Designing a nanobody against the RCK domain of RB4869

The target is the RCK C-terminal domain of RB4869, an uncharacterized transporter from Rhodopirellula baltica.

Target sequence: GQSSAEIAESNSIGRRVVRIANPVVSGKRPSDIVAFADSPCQMSRVQREGRWRPTPPDYQFEIGDDVMLVGGASEIRRVSETLGE

Starting nanobody, numbered sequentially along the chain: DVQLVESGGGLVHPGGSLRLSCAASGRTFGIPFEGWFRQAPGKDREFVAAIRVSTGITYYADSVQGRFTISRDNDKNSVYLQMNSLKPEDTAVYYCAAIELTRTGGRRELHLYWGRGTQVTVSS

Folding the sequences together gives this model.
């Protein structure tokens, strides 16, 4: 049968830092973005002005923020394309 | 530096159309997004439309989807906003924006440039 390592590798959880550059998300909450609405991709931490912290529950995107995404590779890519470059 | 100059604003009746233009000059490489924001009296500046320069993919605020169209002329370094079916709630100062991403000493920096704005008034 298929090894557990092969299954885990195909379903692995990744993380990626994204610089917020797409103006479409400016001033919105993650819950307002379709890419997040039904996605297992989560935003665990944010940085504004050089200090990383857990994402506040009332977070609103600002152009120039960095956010850390956690999720599957395809979901991270899709969300990343929505948020920035 | 990037300089942005808007034109095309004015007074129109509800249901009318206007076309805004934004000419960019100066350093224009390294700009992934260009777009339009607007600010109505007593309200915060809000996103209207943007275009990803490398792909031409467009993005719109829900309130203007289907009525406004953003486009870009690469040869003229210009961005346009075609505004159709205008409503009184579209009344605002419209600002052209450009988002520059640069690398300085291996560090990525983001710079946001604004034009001075052009007034759009939709009134009967």
């Amino acid at each position: 049968g298929q090894s557990s390592a092969e299954i885990a590798e195909s379903n692995s959880i990744g993380r990626r830092v994204v610089r917020i550059a797409n103006p479409v998300v400016s001033g919105k909450r993650p819950s307002d973005i379709v890419a997040f609405a039904d996605s297992p991709c989560q935003m665990s931490r944010v940085q504004r002005e050089g200090r990383w912290r857990p994402t506040p529950p009332d977070y609103q995107f600002e152009i120039g923020d960095d956010v850390m995404l956690v999720g599957g590779a395809s979901e991270i890519r899709r969300v990343s394309e929505t948020l920035g470059e | 530096d990037v300089q942005l100059v808007e034109s095309g604003g004015g007074l129109v009746h509800p249901g009318g159309s206007l076309r805004l233009s934004c000419a960019a000059s100066g350093r224009t490489f390294g700009i992934p997004f260009e777009g339009w924001f607007r600010q109505a009296p007593g309200k915060d500046r809000e996103f209207v439309a943007a275009i990803r320069v490398s792909t031409g993919i467009t993005y719109y605020a829900d309130s203007v989807q289907g009525r406004f169209t953003i486009s870009r002329d690469n040869d003229k370094n210009s961005v346009y906003l075609q505004m159709n079916s205008l409503k009184p709630e579209d009344t605002a100062v419209y600002y052209c924006a450009a988002i520059e991403l640069t690398r300085t000493g291996g560090r990525r920096e983001l710079h946001l440039y604004w034009g001075r704005g052009t007034q759009v008034t939709v009134s009967s």

All structures and binding effects described here come from computation, and only experiments could confirm them.

The first variant is I99V/R107K, both in the binder's CDR3. I99 rests against target A21, P23 and I63, while R107 has no stable contact. Predicted binding is stronger, and this variant becomes the current lead. V99 reaches the same hydrophobic patch with a smaller side chain, K107 remains unengaged, and binder P32 loses contact with target E85. These contacts do not explain the gain, and neither mutation can be credited separately.

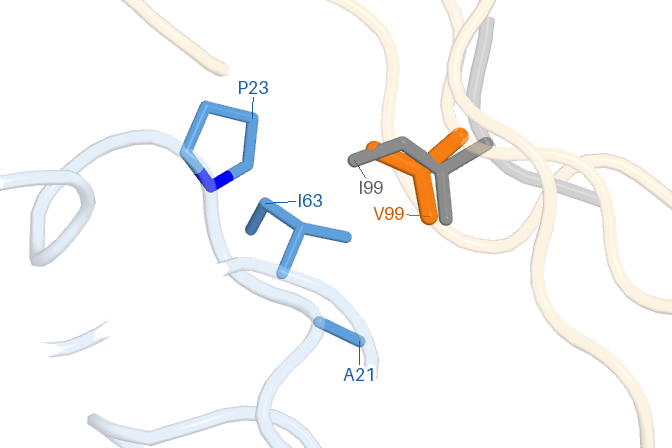
I99V beside target A21, P23 and I63, with the old side chain in gray, the new one in orange and target residues in blue. Each close-up shows one of several predicted models, with close polar atoms joined by dashes; the text follows the consensus of the predictions, so the two can differ.

E109K reverses the charge of a CDR3 residue that has no steady partner on the target. Predicted binding is essentially unchanged, so the current lead stays. The lysine only grazes target E49, probably too loosely for the opposite charges to help.

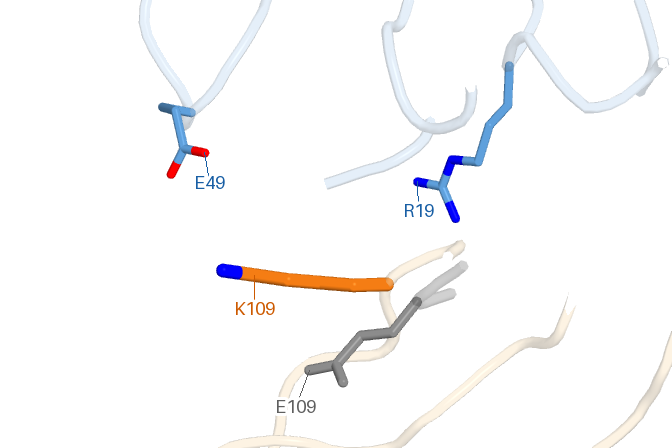
E109K with target R19 and E49.

I31L alters a CDR1 residue that makes no lasting contact with the target. The variant scores below the current lead. L31 makes none either, but binder V99 loses contact with target A21. Moving the branch point of a side chain may alter how its loop sits, even without touching the target.

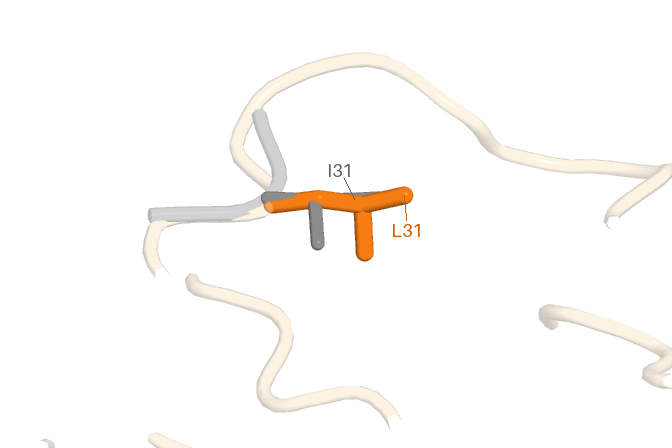
I31L, with no target residue near enough to be drawn.

F33Y adds a hydroxyl to a CDR1 ring that lies against target A21, N22, P23 and G84. The modelled interface deteriorates. Y33 keeps these neighbours and binder F37 gains contact with target S26, but binder R52 loses its hydrogen bond to the backbone of target E81. The hydroxyl may be awkward to accommodate at this closely packed site.

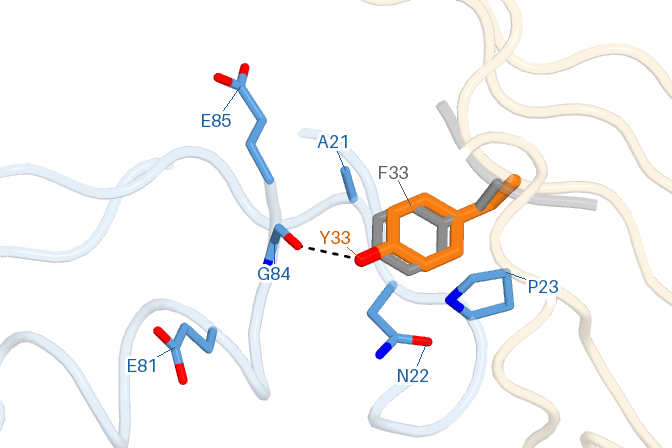
F33Y among target A21, N22, P23, E81, G84 and E85.

A50Y/R52K changes CDR2, where A50 touches target P23 and R52 hydrogen-bonds to the backbone of target E81 and G84. Predicted binding is much weaker, and the complex can no longer be modelled reliably. Tyrosine could crowd P23, and lysine lacks arginine's broad hydrogen-bonding head, but either mutation or both could be responsible.

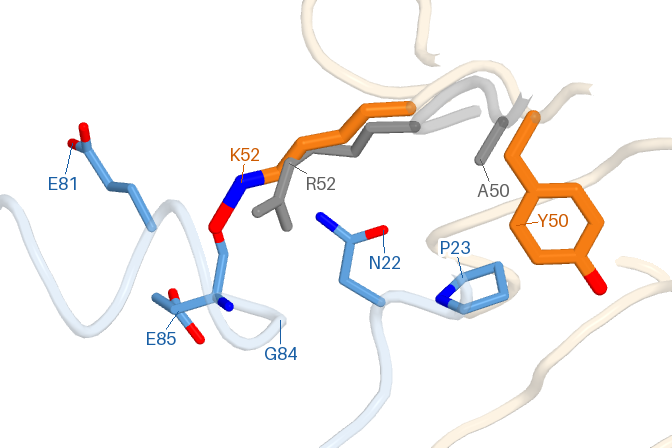
A50Y/R52K with target N22, P23, E81, G84 and E85.

F33L puts an aliphatic side chain in place of the ring that covers target A21, N22, P23 and G84. It scores far below the current lead, with no dependable binding arrangement. Hydrophobicity alone is apparently not enough here: the size and flat face of phenylalanine probably matter too.

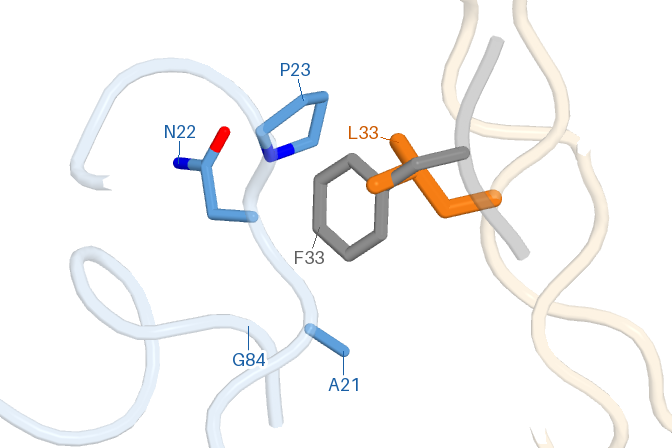
F33L beside target A21, N22, P23 and G84.

R52L/L110F replaces the arginine bonded to the backbone of target E81 and G84, along with a CDR3 leucine nestled against target R19, A21, I63 and G64. The modelled interface deteriorates severely, and the binder's placement becomes uncertain. A leucine side chain cannot donate hydrogen bonds, and phenylalanine may be too bulky at 110, though the two effects cannot be separated.

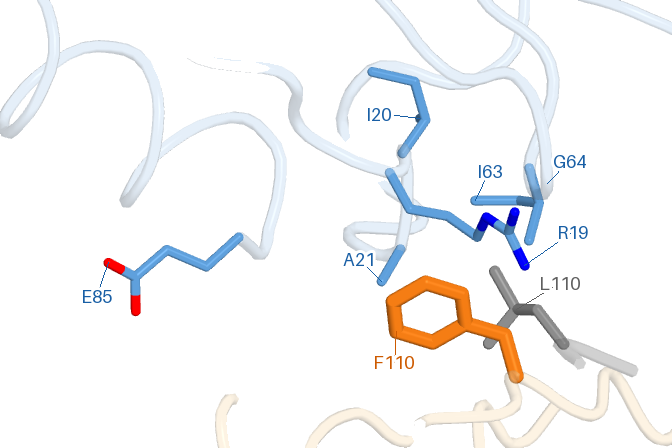
L110F with target R19, I20, A21, I63, G64 and E85.

E100R/G105R introduces arginines at CDR3 positions that have no regular contact with the target. The variant scores level with the current lead and is not carried forward. Neither arginine finds a partner, which suggests that positive charge is of little use without precise placement, despite the acidic residues around the site.

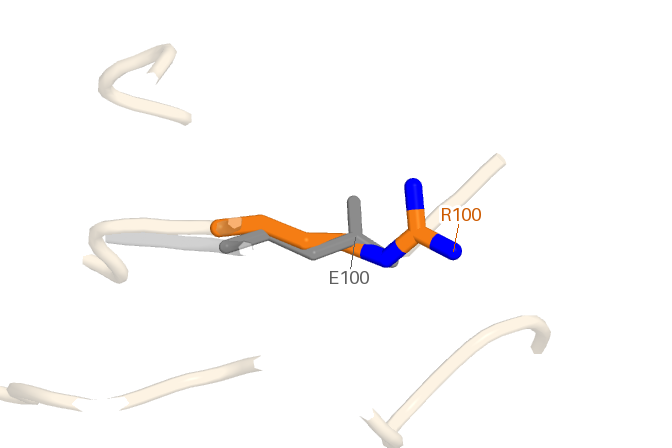
E100R, with no target residue within drawing range.

R52Q offers a neutral amide in place of the arginine that bonds to the backbone of target E81 and G84. Predicted binding is weaker. Q52 makes no stable contact, and binder V99 loses target P23, although binder F37 picks up target S26. Glutamine can donate hydrogen bonds, but it probably lacks the reach and charge that suit these backbone carbonyls.

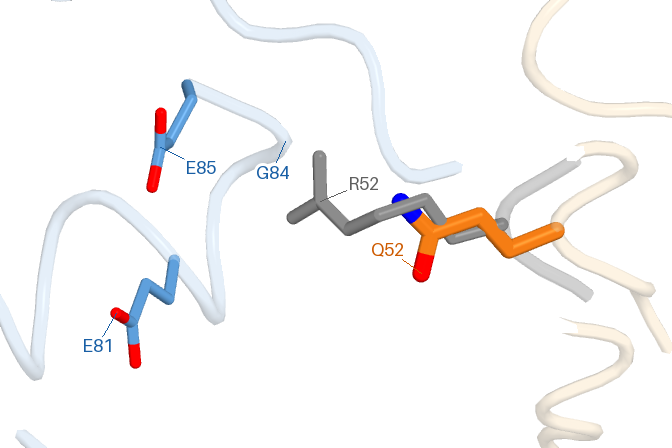
R52Q near target E81, G84 and E85.

R52Q/E109N combines that replacement of the backbone-binding arginine with a mutation at the unengaged CDR3 glutamate. This too is predicted to weaken binding. Q52 again lacks a partner, the same shifts appear at binder F37 and V99, and N109 just brushes target R19. Binder R108 gains a salt bridge to target E85, which apparently cannot make up for the missing arginine.

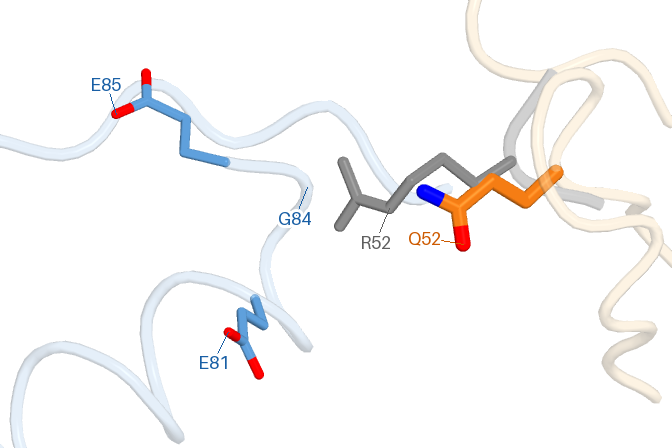
R52Q, from the R52Q/E109N variant, with target E81, G84 and E85.

L101K changes a CDR3 leucine that touched target E85 in the starting design but has no steady contact in the current lead. The modelled interface improves, and the variant becomes the current lead. K101 forms a salt bridge with E85, binder P32 regains contact with that residue, and binder R52 adds a hydrogen bond to its backbone. Pairing a positive charge with this glutamate likely secures the end of the target chain, outweighing the loss of binder F33's contact with target G84 and binder V99's with target A21.

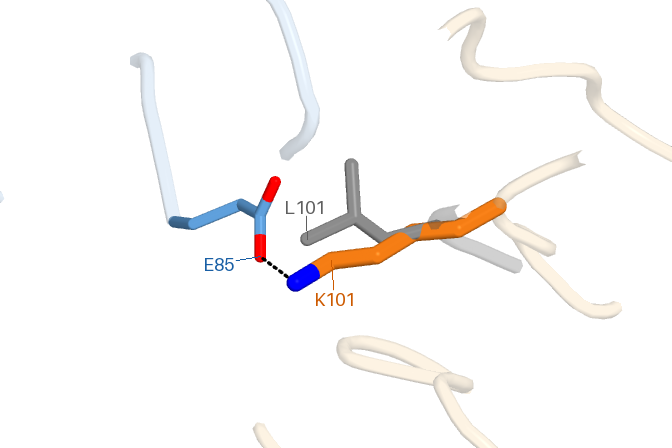
L101K beside target E85.

In R52I/L110I, the original arginine bonds to the backbone of target E81, G84 and E85, and the original leucine touches target R19 and A21. The variant scores far below the current lead. I52 has no stable contact, and I110 keeps only R19. Binder K101 trades its salt bridge for a hydrogen bond to the backbone of target G84, while binder P32 and Y59 lose target E85 and N22. Removing the arginine probably loosens this side of the interface, though L110I may contribute as well.

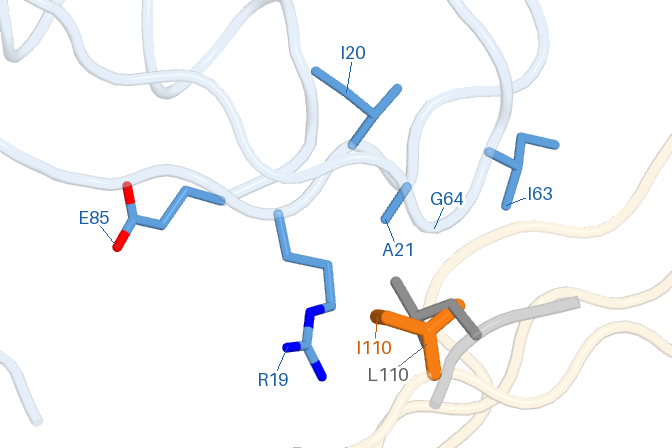
L110I with target R19, I20, A21, I63, G64 and E85.

F33Q/E109Y replaces the ring over target A21, N22 and P23, together with a glutamate that now lightly touches target R19. Predicted binding is far weaker, and no trustworthy model of the complex emerges. Loss of the ring is a plausible cause, given the F33L result, but an effect of E109Y cannot be excluded.

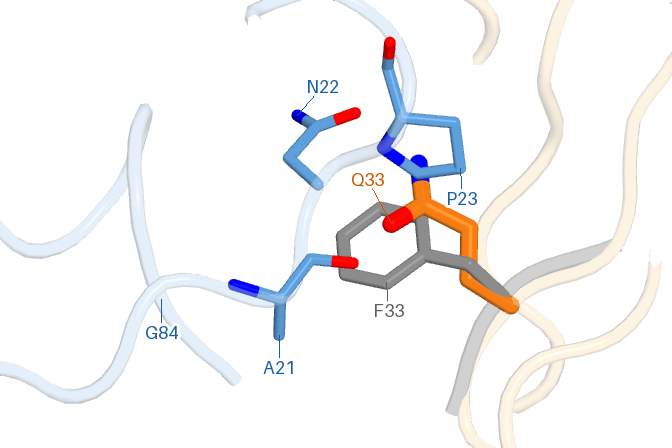
F33Q laid onto the earlier design's pose, beside target A21, N22, P23 and G84.

L110D substitutes an acid for the leucine lying against target R19 and A21. The mutation is predicted to weaken binding. D110 makes no steady contact, even with the positively charged R19, and the binder shifts on the target. Binder H111 now touches target G64, and F33 and V99 recover their earlier contacts, but binder R52 loses its bond to the backbone of target E85. The site seems to favor nonpolar packing over a short, charged side chain.

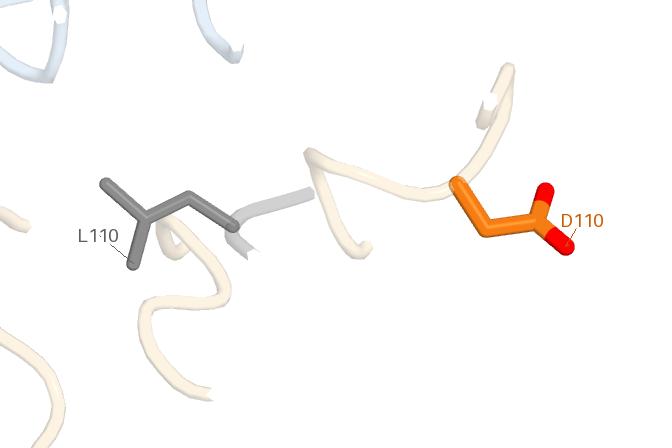
L110D, with the old binder laid onto the new pose and no target residue close enough to be drawn.

E100Q neutralizes a CDR3 glutamate that has no lasting contact with the target. It scores above the current lead and takes its place. Q100 also stays clear of the target, while binder E109 now packs against target R19. The effect is presumably indirect, perhaps through the shape of the loop. Simply removing negative charge is an incomplete explanation, since the earlier variant containing E100R brought no gain.

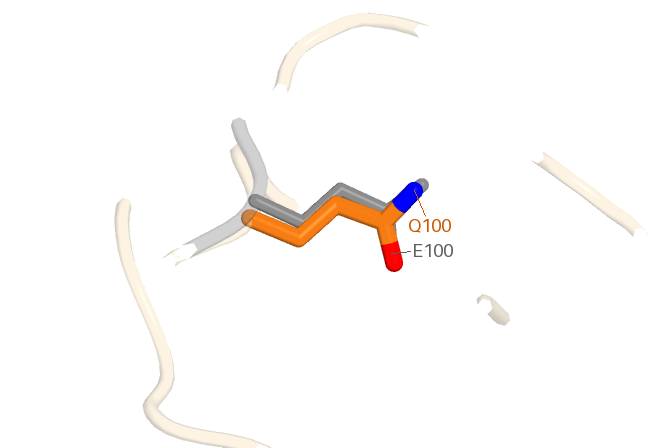
E100Q, with no target residue close enough to show.

F33H/R108Y changes the ring over target A21, N22 and P23, plus a CDR3 arginine that is well connected in the current lead. R108 forms salt bridges with target E62 and D65, hydrogen-bonds to the backbone of target I63 and touches target G64, although it sits near the like charge of target R48. Predicted binding is weaker. H33 keeps the ring's contacts and adds a hydrogen bond to the backbone of target G84, but Y108 has only a backbone hydrogen bond to target R19, and binder E109 loses its packing and salt bridge with that residue. The lost charge pairs are a likely cost, though the more polar histidine may share responsibility.

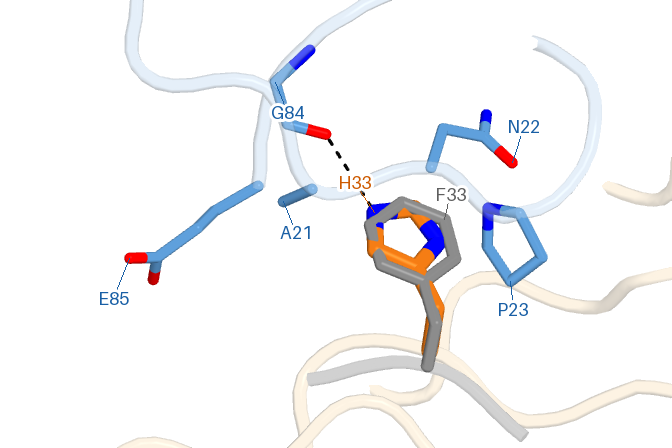
F33H among target A21, N22, P23, G84 and E85.

K101L/T102S restores leucine in place of the lysine paired with target E85 and trims an adjacent threonine that has no steady contact. The modelled interface deteriorates. Neither new residue engages the target. Binder Y59 gains a hydrogen bond to the backbone of target E81, but binder R52 loses its bond to target E85 and binder R108 its salt bridge to target E62. This mirrors L101K and supports a role for the lysine, even though T102S is untested alone.

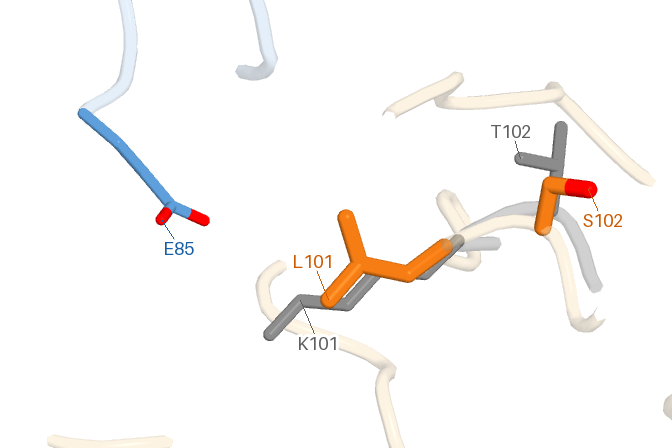
K101L/T102S with target E85.

R52N places a short amide where the binder's arginine reaches the backbone of target E81, G84 and E85. The variant scores below the current lead. N52 finds no stable partner, and the salt bridge from binder K101 to target E85 disappears too. The arginine may therefore help hold the target's tail where the lysine can reach it.

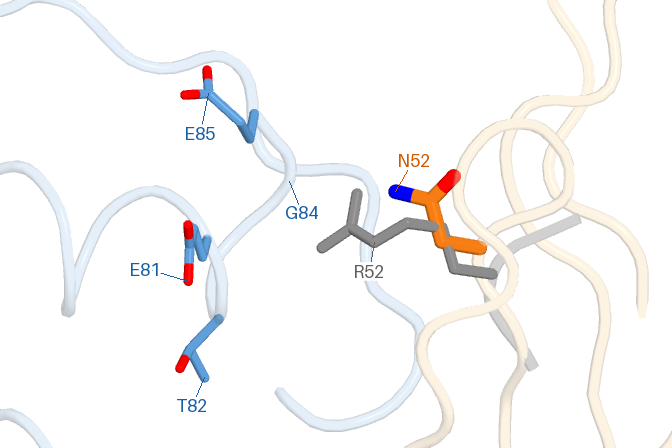
R52N near target E81, T82, G84 and E85.

F33Y/L110V enlarges the ring over target A21, N22 and P23 and shortens the leucine against target R19, A21 and I63. Predicted binding is much weaker. Y33 adds contact with target G84, while V110 touches target R19 and G64 but loses A21 and I63. Binder K101 and R108 gain backbone hydrogen bonds, yet binder R52 loses its bonds to target E81 and G84, and binder P32 leaves target E85. F33Y alone did less harm in an earlier lead, so poorer packing by valine may add to the penalty.

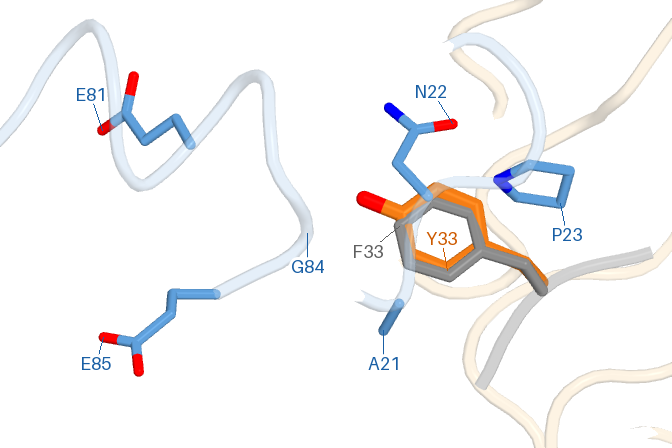
F33Y, from the F33Y/L110V variant, with target A21, N22, P23, E81, G84 and E85.

The best design overall carries I99V/E100Q/L101K/R107K. Its predicted binding is far stronger than that of the starting nanobody, and its interface is modelled with confidence.

Final sequence: DVQLVESGGGLVHPGGSLRLSCAASGRTFGIPFEGWFRQAPGKDREFVAAIRVSTGITYYADSVQGRFTISRDNDKNSVYLQMNSLKPEDTAVYYCAAVQKTRTGGKRELHLYWGRGTQVTVSS

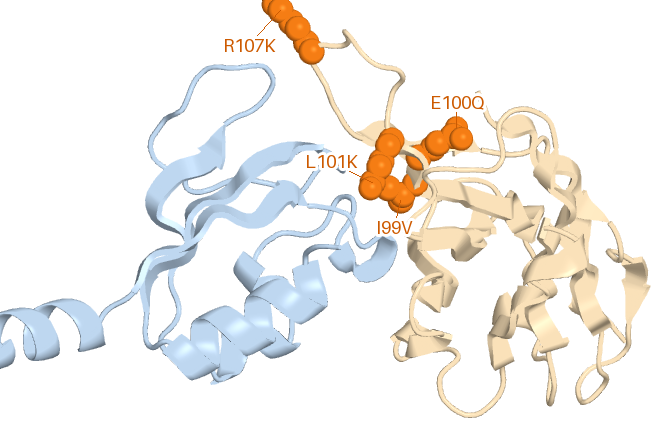
The final complex, with the target in pale blue, the binder in pale orange and side chains that differ from the start as orange spheres.

The predictions favor nonpolar cover over target A21, P23, V24 and I63. Binder F33 is central, and phenylalanine is preferred there to both tyrosine and leucine. Valine fits at binder position 99, and leucine is the favored residue at 110. Binder F37, F47, A50, Y59 and L112 complete this surface, although none was mutated alone.

Around that core, the predictions favor well-placed charges. The target's C-terminal stretch calls for arginine at binder position 52, bonding to the backbone of E81, G84 and E85, and lysine at 101, pairing with E85. Binder R108 meets target E62 and D65, and binder E109 meets target R19, though the evidence for each is less direct. Glutamine is favored over glutamate at binder position 100, despite making no contact itself.

The changes to avoid, on these predictions, are replacing R52, removing or hydroxylating the F33 ring, putting an acid at 110 and swapping I31 for leucine. Extra positive charge with no partner in reach brings no predicted benefit.